A site built from helix, strand and loop poses a mixed chemical problem: a binder must cover greasy side chains without burying polar groups that have no partner. Here the site belongs to a CdiA toxin EC869-like domain-containing protein from Micromonosporaceae, and the binder is a nanobody. All structures and binding outcomes are computed predictions, untested by experiment.

Target sequence: MDEMGLKGMPAPNNPTIDAFDPVTGTATSIKTKALHEGFYNGKALQTELRRDVRKLERYEGKTFGDAVINKDDIRHRQLIVGIPSGTVSNEQYAAMVDGYRYGLKRQVDVIYVIVK

Starting nanobody: EVQLLESGGGLVQAGDSLRLSCAASGRTKKIVAMGWFRQAPGKEREFVAAIRWEPNFLYYADSVKGRFTISRDNAKNTVYLQMNSLKPEDTAIYYCAANVGSLNLNDILRINANYWGQGTQVTVSS

Backbone model:
Amino acid sequence: MDEMGLKGMPAPNNPTIDAFDPVTGTATSIKTKALHEGFYNGKALQTELRRDVRKLERYEGKTFGDAVINKDDIRHRQLIVGIPSGTVSNEQYAAMVDGYRYGLKRQVDVIYVIVK
Amino acid sequence: EVQLLESGGGLVQAGDSLRLSCAASGRTKKIVAMGWFRQAPGKEREFVAAIRWEPNFLYYADSVKGRFTISRDNAKNTVYLQMNSLKPEDTAIYYCAANVGSLNLNDILRINANYWGQGTQVTVSS
């Protein structure tokens, strides 16, 4: 029984994803949102989250050097959003709920990770 | 009423990995978050990691970031704590905790969790 070697493939020159796991077929995009800075109101955050979801939803694979990701290799799409620790406004929270639900409708799993 | 059952504890050596599970039963539809706390002998209980769903929100103590990963299965009644690169300082009783009802996002799993498991021992020898 041969088990295919797992090839972890960072995607350094792919503007849409940061990682691809060929075992699970998971394409991952990682974003950080600096919510504690004053320019991020709820509407701006919602717009950015929706845009990030759409970019990942529309990702269809790409060739990077010797690595190839075909559209059919992609079985799961995951958006990881880093959120700084601290107080989140009601508007910002509503935007994150919206981004999550928008992702559900488009088969993008949105995951918020508290950093710092 | 919610019941939490931890499993997966044990004795391992430094550098090893261990996976804890917490299964929730009872009135689980009202659960909004689950997480892990730990208490070492002679120390106060401390937060380790938490996950909130709808939306998915992951929270880690600084001491475990990059080594521990919290996750939930598709049934949403069980959460896991994958513990990698274990250190003797990780030795503790690990408690599963759950919050039900409405929670302020900024306070999601403070020490006031609504439900607690009995705990599972993790011992990391040098």

Numbering runs sequentially along each chain, without an antibody scheme. Every mutation is made in the nanobody and judged against the baseline, the best design so far.

## Leu58Phe

What verdict describes the predicted effect of Leu58Phe on binding? Decline. Neither the starting design nor this CDR2 mutant settles into a reliable pose, so contacts cannot explain why.

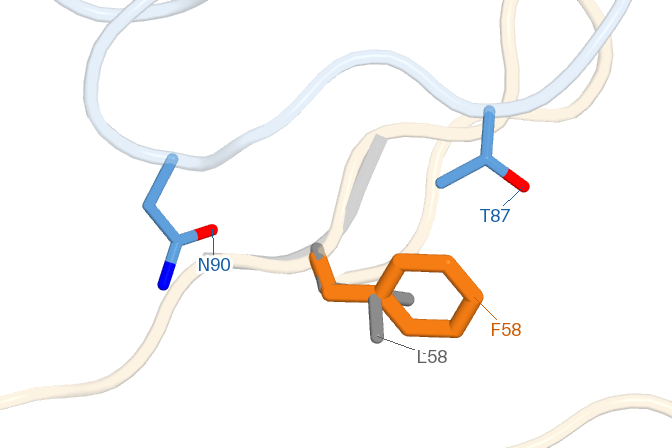
Leu58Phe, with the old binder laid onto the new pose: old side chain gray, new one orange, and target Thr87 and Asn90 blue. Here and below, any dashes link polar atoms that lie close in one sampled model; some don't hold up in repeat predictions, and the text doesn't count them.

## Phe57His

How does Phe57His compare with the baseline in predicted affinity? It falls short. This CDR2 ring becomes smaller and more polar, but the binder's placement remains too uncertain to interpret.

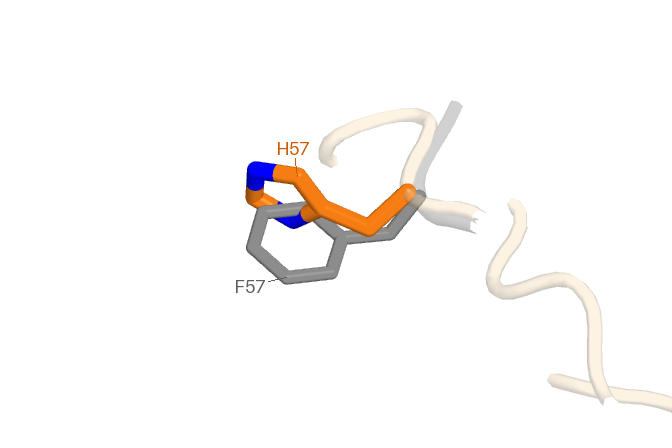
Phe57His, with the old binder laid onto the new pose and no target residue near enough to draw.

## Leu58Gly

True or false: Leu58Gly strengthens binding? False; predicted binding weakens. Glycine removes this CDR2 side chain, and again there is no dependable pose to consult. The starting design remains the baseline.

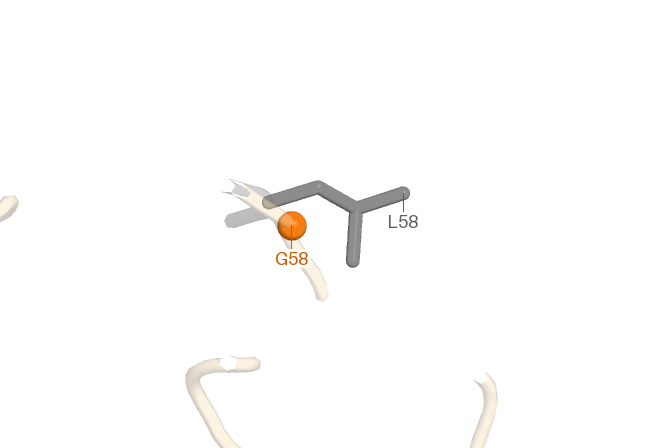
Leu58Gly, with the old binder overlaid on the new pose and no target residue within drawing range.

## Leu105Lys

What is Leu105Lys expected to bring to binding? Improvement. A credible pose appears, with Lys105 in CDR3 resting against target Tyr93. Lysine may suit a partly exposed spot, laying its carbon chain on the ring while its charge stays in water. This mutant becomes the baseline.

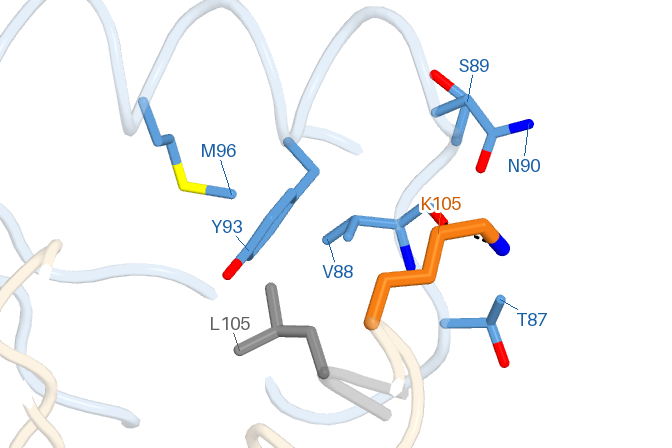
Leu105Lys near target Val88, Asn90, Tyr93 and Met96.

## Leu109Gly

Where does Leu109Gly stand against the baseline in modelled affinity? It comes out ahead. Leucine in CDR3 lies against target Ser85, Gly86 and Ile114, whereas glycine makes no lasting contact. Binder Asn106 gains a hydrogen bond to the target Val88 backbone, and binder Asp62 meets target Lys116. Meanwhile, binder Glu54 loses its salt bridge to target Arg101, and binder Pro55 leaves target Tyr93. Removing bulk may let the loop settle better. The mutation is kept.

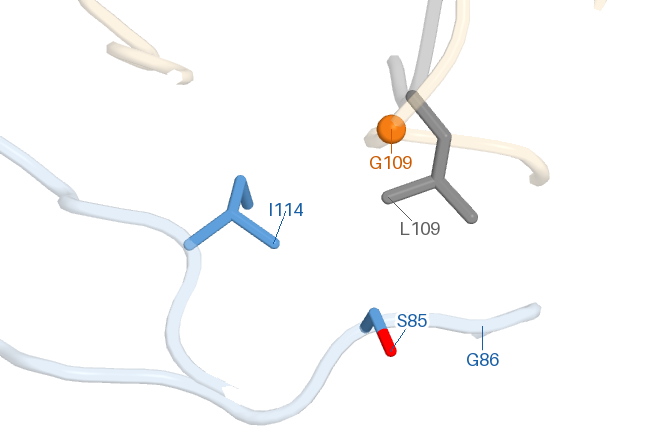
Leu109Gly beside target Ser85, Gly86 and Ile114.

## Asp107Gly

Is it true that Asp107Gly tightens binding? No; predicted binding is far weaker. Asp107 in CDR3 only grazes target Gly86, and glycine holds no steady contact. Yet its binder neighbour Asn106 loses its hydrogen bonds to target Val88 and Asn90, even as binder Arg52 and Asn56 gain bonds to target Tyr93 and Asp109, respectively. Aspartate may help shape the loop that presents Asn106.

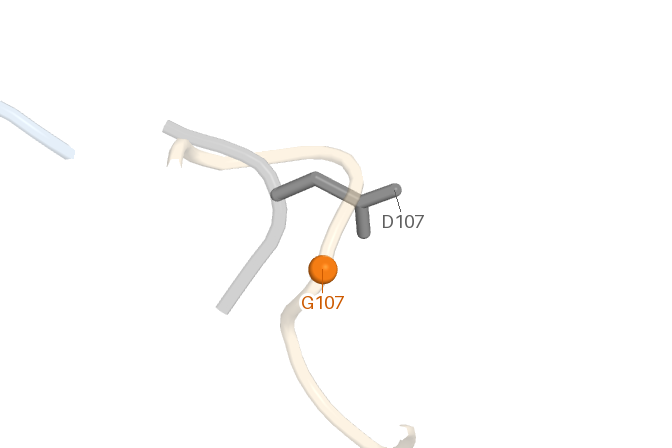
Asp107Gly, with the old binder laid onto the new pose and no target residue close enough to show.

## Phe57Asn

Which word sums up the computed effect of Phe57Asn on binding? Decline, and a steep one. In the baseline, this CDR2 ring nestles among target Ile83, Tyr93, Met96 and Tyr112. With asparagine, no reliable pose remains, probably because a small polar amide cannot cover that hydrophobic patch.

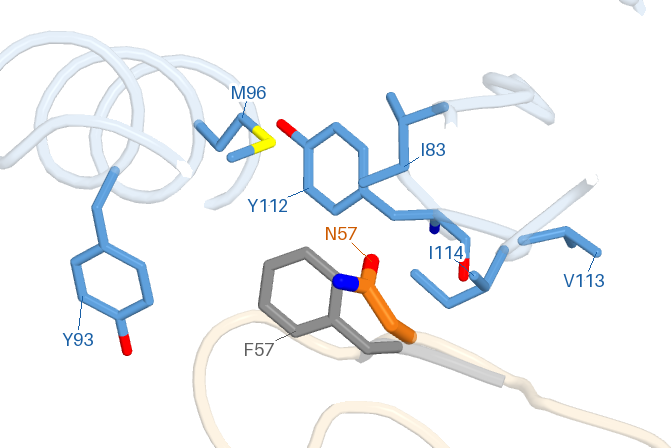
Phe57Asn laid onto the earlier design's pose, among target Ile83, Tyr93, Met96 and Tyr112.

## Pro55Val

How does Pro55Val measure up in predicted affinity? It far outperforms the baseline. Proline in CDR2 touches target Val97, Tyr100 and Tyr112; valine exchanges Tyr100 for target Tyr93 and Met96. Binder Glu54 now hydrogen-bonds to target Tyr93, leans on Val97 and regains the Arg101 salt bridge.

Some contacts go: binder Phe57 leaves target Tyr93, binder Asp62 leaves target Lys116, and binder Leu58 loses a backbone hydrogen bond with target Ile114. Valine plausibly fits the helix's greasy face while freeing the backbone from proline's ring. It joins Leu105Lys/Leu109Gly in the baseline.

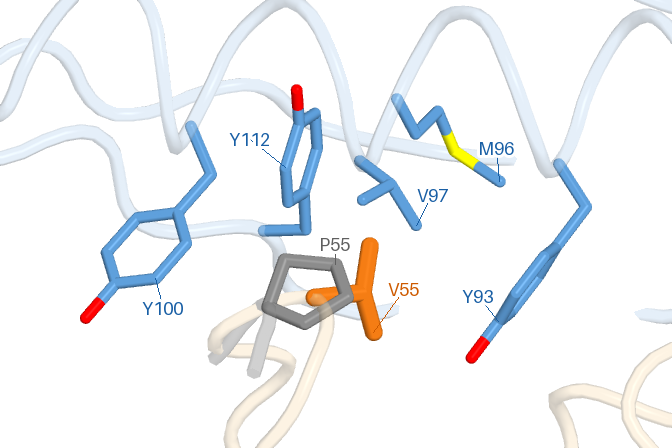
Pro55Val against target Tyr93, Met96, Val97, Tyr100 and Tyr112.

## Asn56Gln

True or false: Asn56Gln improves binding? False; modelled binding is much weaker. Both CDR2 residues touch target Tyr100 and hydrogen-bond to target Asp109 and the Tyr112 backbone. Glutamine adds contact with target Ile111 but loses the bond to the Val110 backbone, while binder Val55 shifts from target Tyr93 and Met96 to Tyr100. The longer amide seems to overreach.

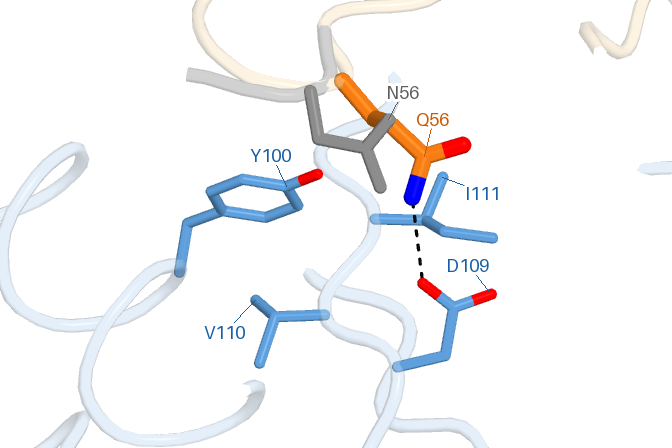
Asn56Gln beside target Tyr100, Asp109, Val110 and Ile111.

## Tyr59Phe

What is the binding forecast for Tyr59Phe? Decline. Without its hydroxyl, this CDR2 ring goes from resting on target Ile114 to merely brushing it. Binder Ile108 trades target Ile114 for Tyr93, and framework Asn74 loses its hydrogen bond to target Tyr100. The hydroxyl has no apparent target partner, so its role is unclear.

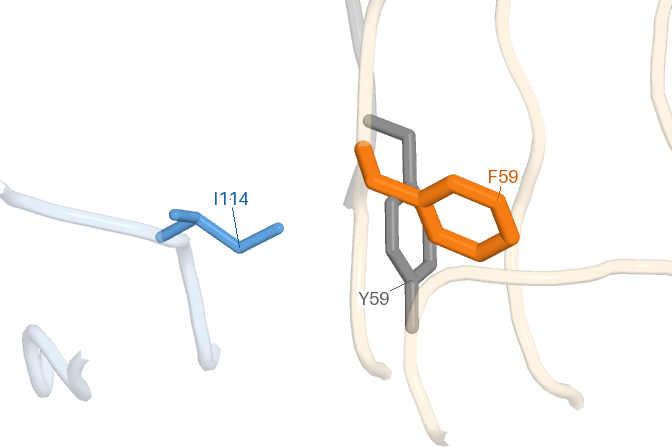
Tyr59Phe next to target Ile114.

## Phe57Ile

How does the expected affinity of Phe57Ile compare with the baseline's? It falls far short. Isoleucine keeps target Tyr112 and Ile114 and adds Met96, but gives up Ile83 and Val113. Binder Asn74 also loses its bond to target Tyr100, although binder Leu58 regains backbone pairing with target Ile114. Greasiness alone appears insufficient; the broad phenyl ring probably matters.

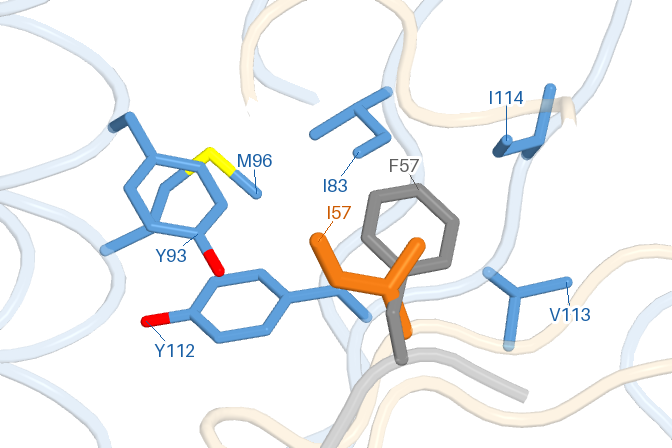
Phe57Ile among target Ile83, Met96, Tyr112, Val113 and Ile114.

## Ile108Val

Is it true that Ile108Val strengthens binding? No; predicted binding drops sharply. Isoleucine in CDR3 spans target Ile83, Val88 and Ile114. Valine, one carbon smaller, touches Tyr93 instead, and binder Asn74 loses its bond to target Tyr100. Filling this hydrophobic cluster seems to take isoleucine's reach.

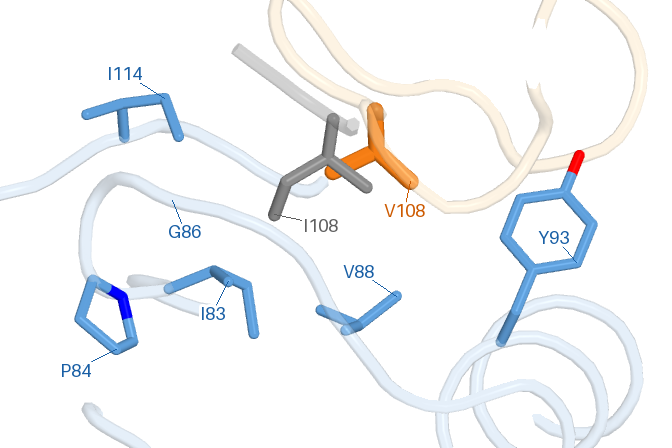
Ile108Val with target Ile83, Val88, Tyr93 and Ile114.

## Phe57Asn with Val55 present

What word describes the predicted binding effect of Phe57Asn on this newer baseline? Decline, again large. Phenylalanine here contacts target Ile83, Tyr112, Val113 and Ile114, while the mutant has no trustworthy pose. Binder Val55 apparently cannot compensate for the missing ring.

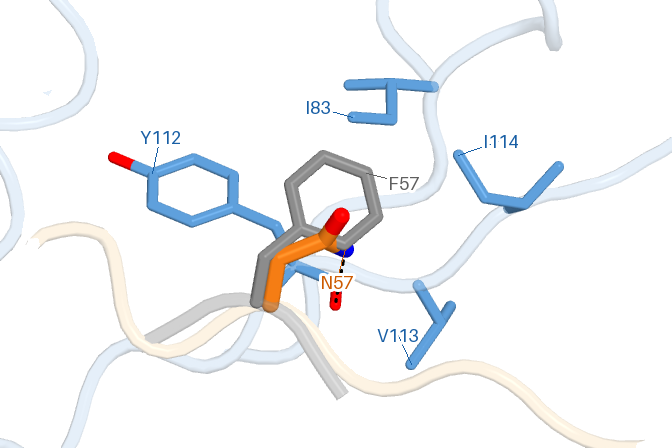
Phe57Asn with target Ile83, Tyr112, Val113 and Ile114.

## Asn56Ser

Where does Asn56Ser stand in computed affinity? Far below the baseline. Serine keeps backbone pairing with target Tyr112 and touches Ile111, but loses the Tyr100 contact and the hydrogen bonds to Asp109 and Val110. Binder Val55 again slips off target Tyr93 and Met96. Serine looks too short where glutamine looks too long.

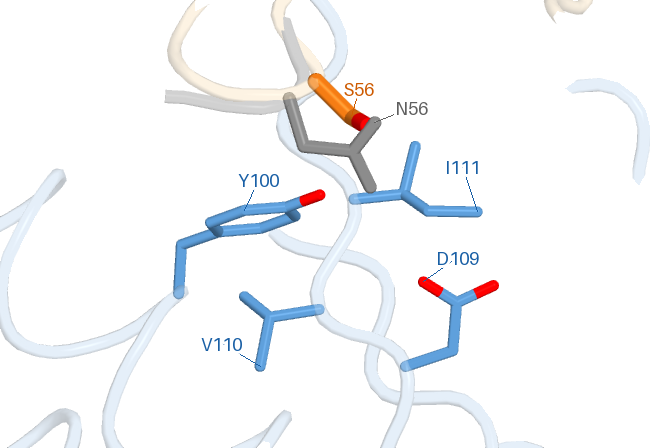
Asn56Ser near target Tyr100, Asp109, Val110 and Ile111.

## Asp107Glu

True or false: Asp107Glu tightens binding? False; it is predicted to weaken. Both acids only skim target Gly86 and Thr87, but binder Ile108 loses target Ile83. Together with the glycine mutant, this suggests that aspartate supports the loop's shape in a way that charge alone does not.

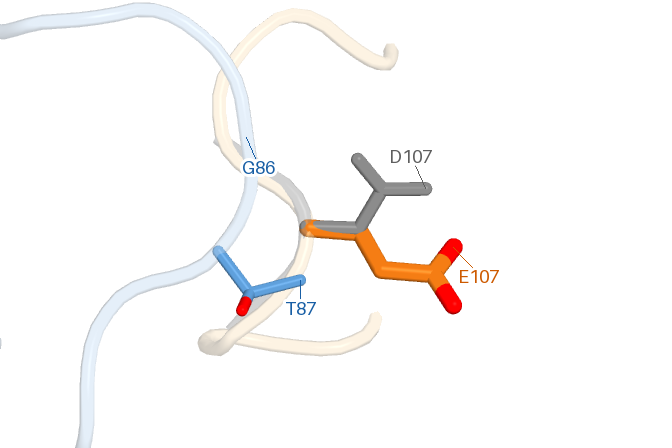
Asp107Glu beside target Gly86 and Thr87.

## Asn106Leu

What is the modelled binding consequence of Asn106Leu? Decline, by a wide margin. Leucine preserves this CDR3 position's backbone pairing with target Val88 and rests on Ser89 and Asn90. It cannot make the amide's hydrogen bonds to Asn90 and the Val88 backbone, which likely explains the drop. Binder Asn74 also loses its bond to target Tyr100.

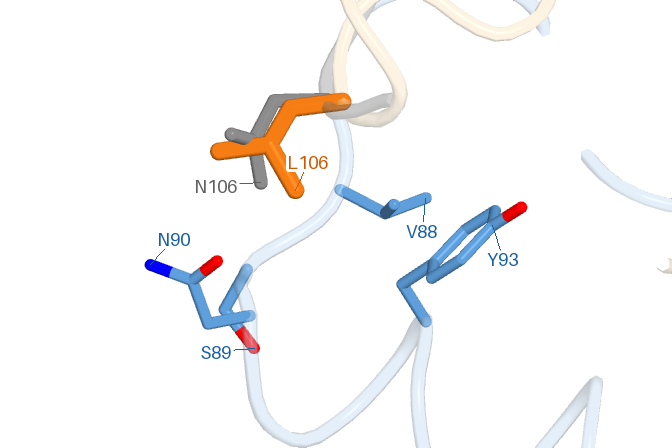
Asn106Leu near target Val88, Ser89, Asn90 and Tyr93.

## Leu58Arg

How does Leu58Arg compare with the baseline in predicted affinity? It falls short. Like leucine, arginine touches target Ile111 and pairs with the Tyr112 backbone. Elsewhere, binder Asn106 gains packing against target Val88, but binder Tyr59 and Ile108 leave target Ile114, and Ile108 also leaves target Ile83. The cost may therefore be indirect.

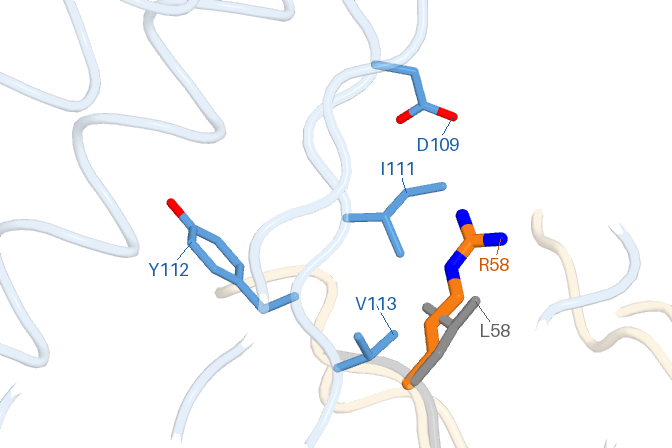
Leu58Arg beside target Asp109, Ile111, Tyr112 and Val113.

## What this target asks of a binder

The best design is Pro55Val/Leu105Lys/Leu109Gly, which has a confidently modelled interface and is predicted to bind far better than the start.

Final nanobody: EVQLLESGGGLVQAGDSLRLSCAASGRTKKIVAMGWFRQAPGKEREFVAAIRWEVNFLYYADSVKGRFTISRDNAKNTVYLQMNSLKPEDTAIYYCAANVGSLNKNDIGRINANYWGQGTQVTVSS

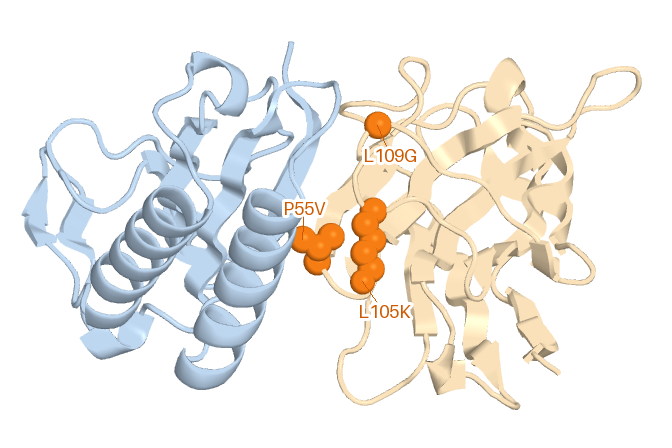
The final complex, with the target pale blue, the binder pale orange and the mutated side chains as orange spheres.

In CDR2, the predictions favor an acidic Glu54 facing target Arg101, a compact hydrophobic Val55 on the helix, and an Asn56 amide sized to reach target Asp109 and the Val110 backbone. Binder Phe57 supplies a nonpolar ring, with Leu58 and Tyr59 continuing along the target strand. Framework Arg72 and Asn74 hydrogen-bond to target Tyr100, though they, like Glu54, are untested by mutation.

In CDR3, the predictions favor Lys105 against target Tyr93, Asn106 bonding to target Val88 and Asn90, and Ile108 reaching target Ile83, Val88 and Ile114. Binder Asp107 and Gly109 are preferred despite little contact, perhaps for loop shape.

The predictions argue against trimming binder Phe57 or Ile108, resizing Asn56, making Asn106 greasy, or replacing Leu58 with phenylalanine, glycine or arginine. Even conservative swaps such as Tyr59Phe and Asp107Glu carry a predicted cost.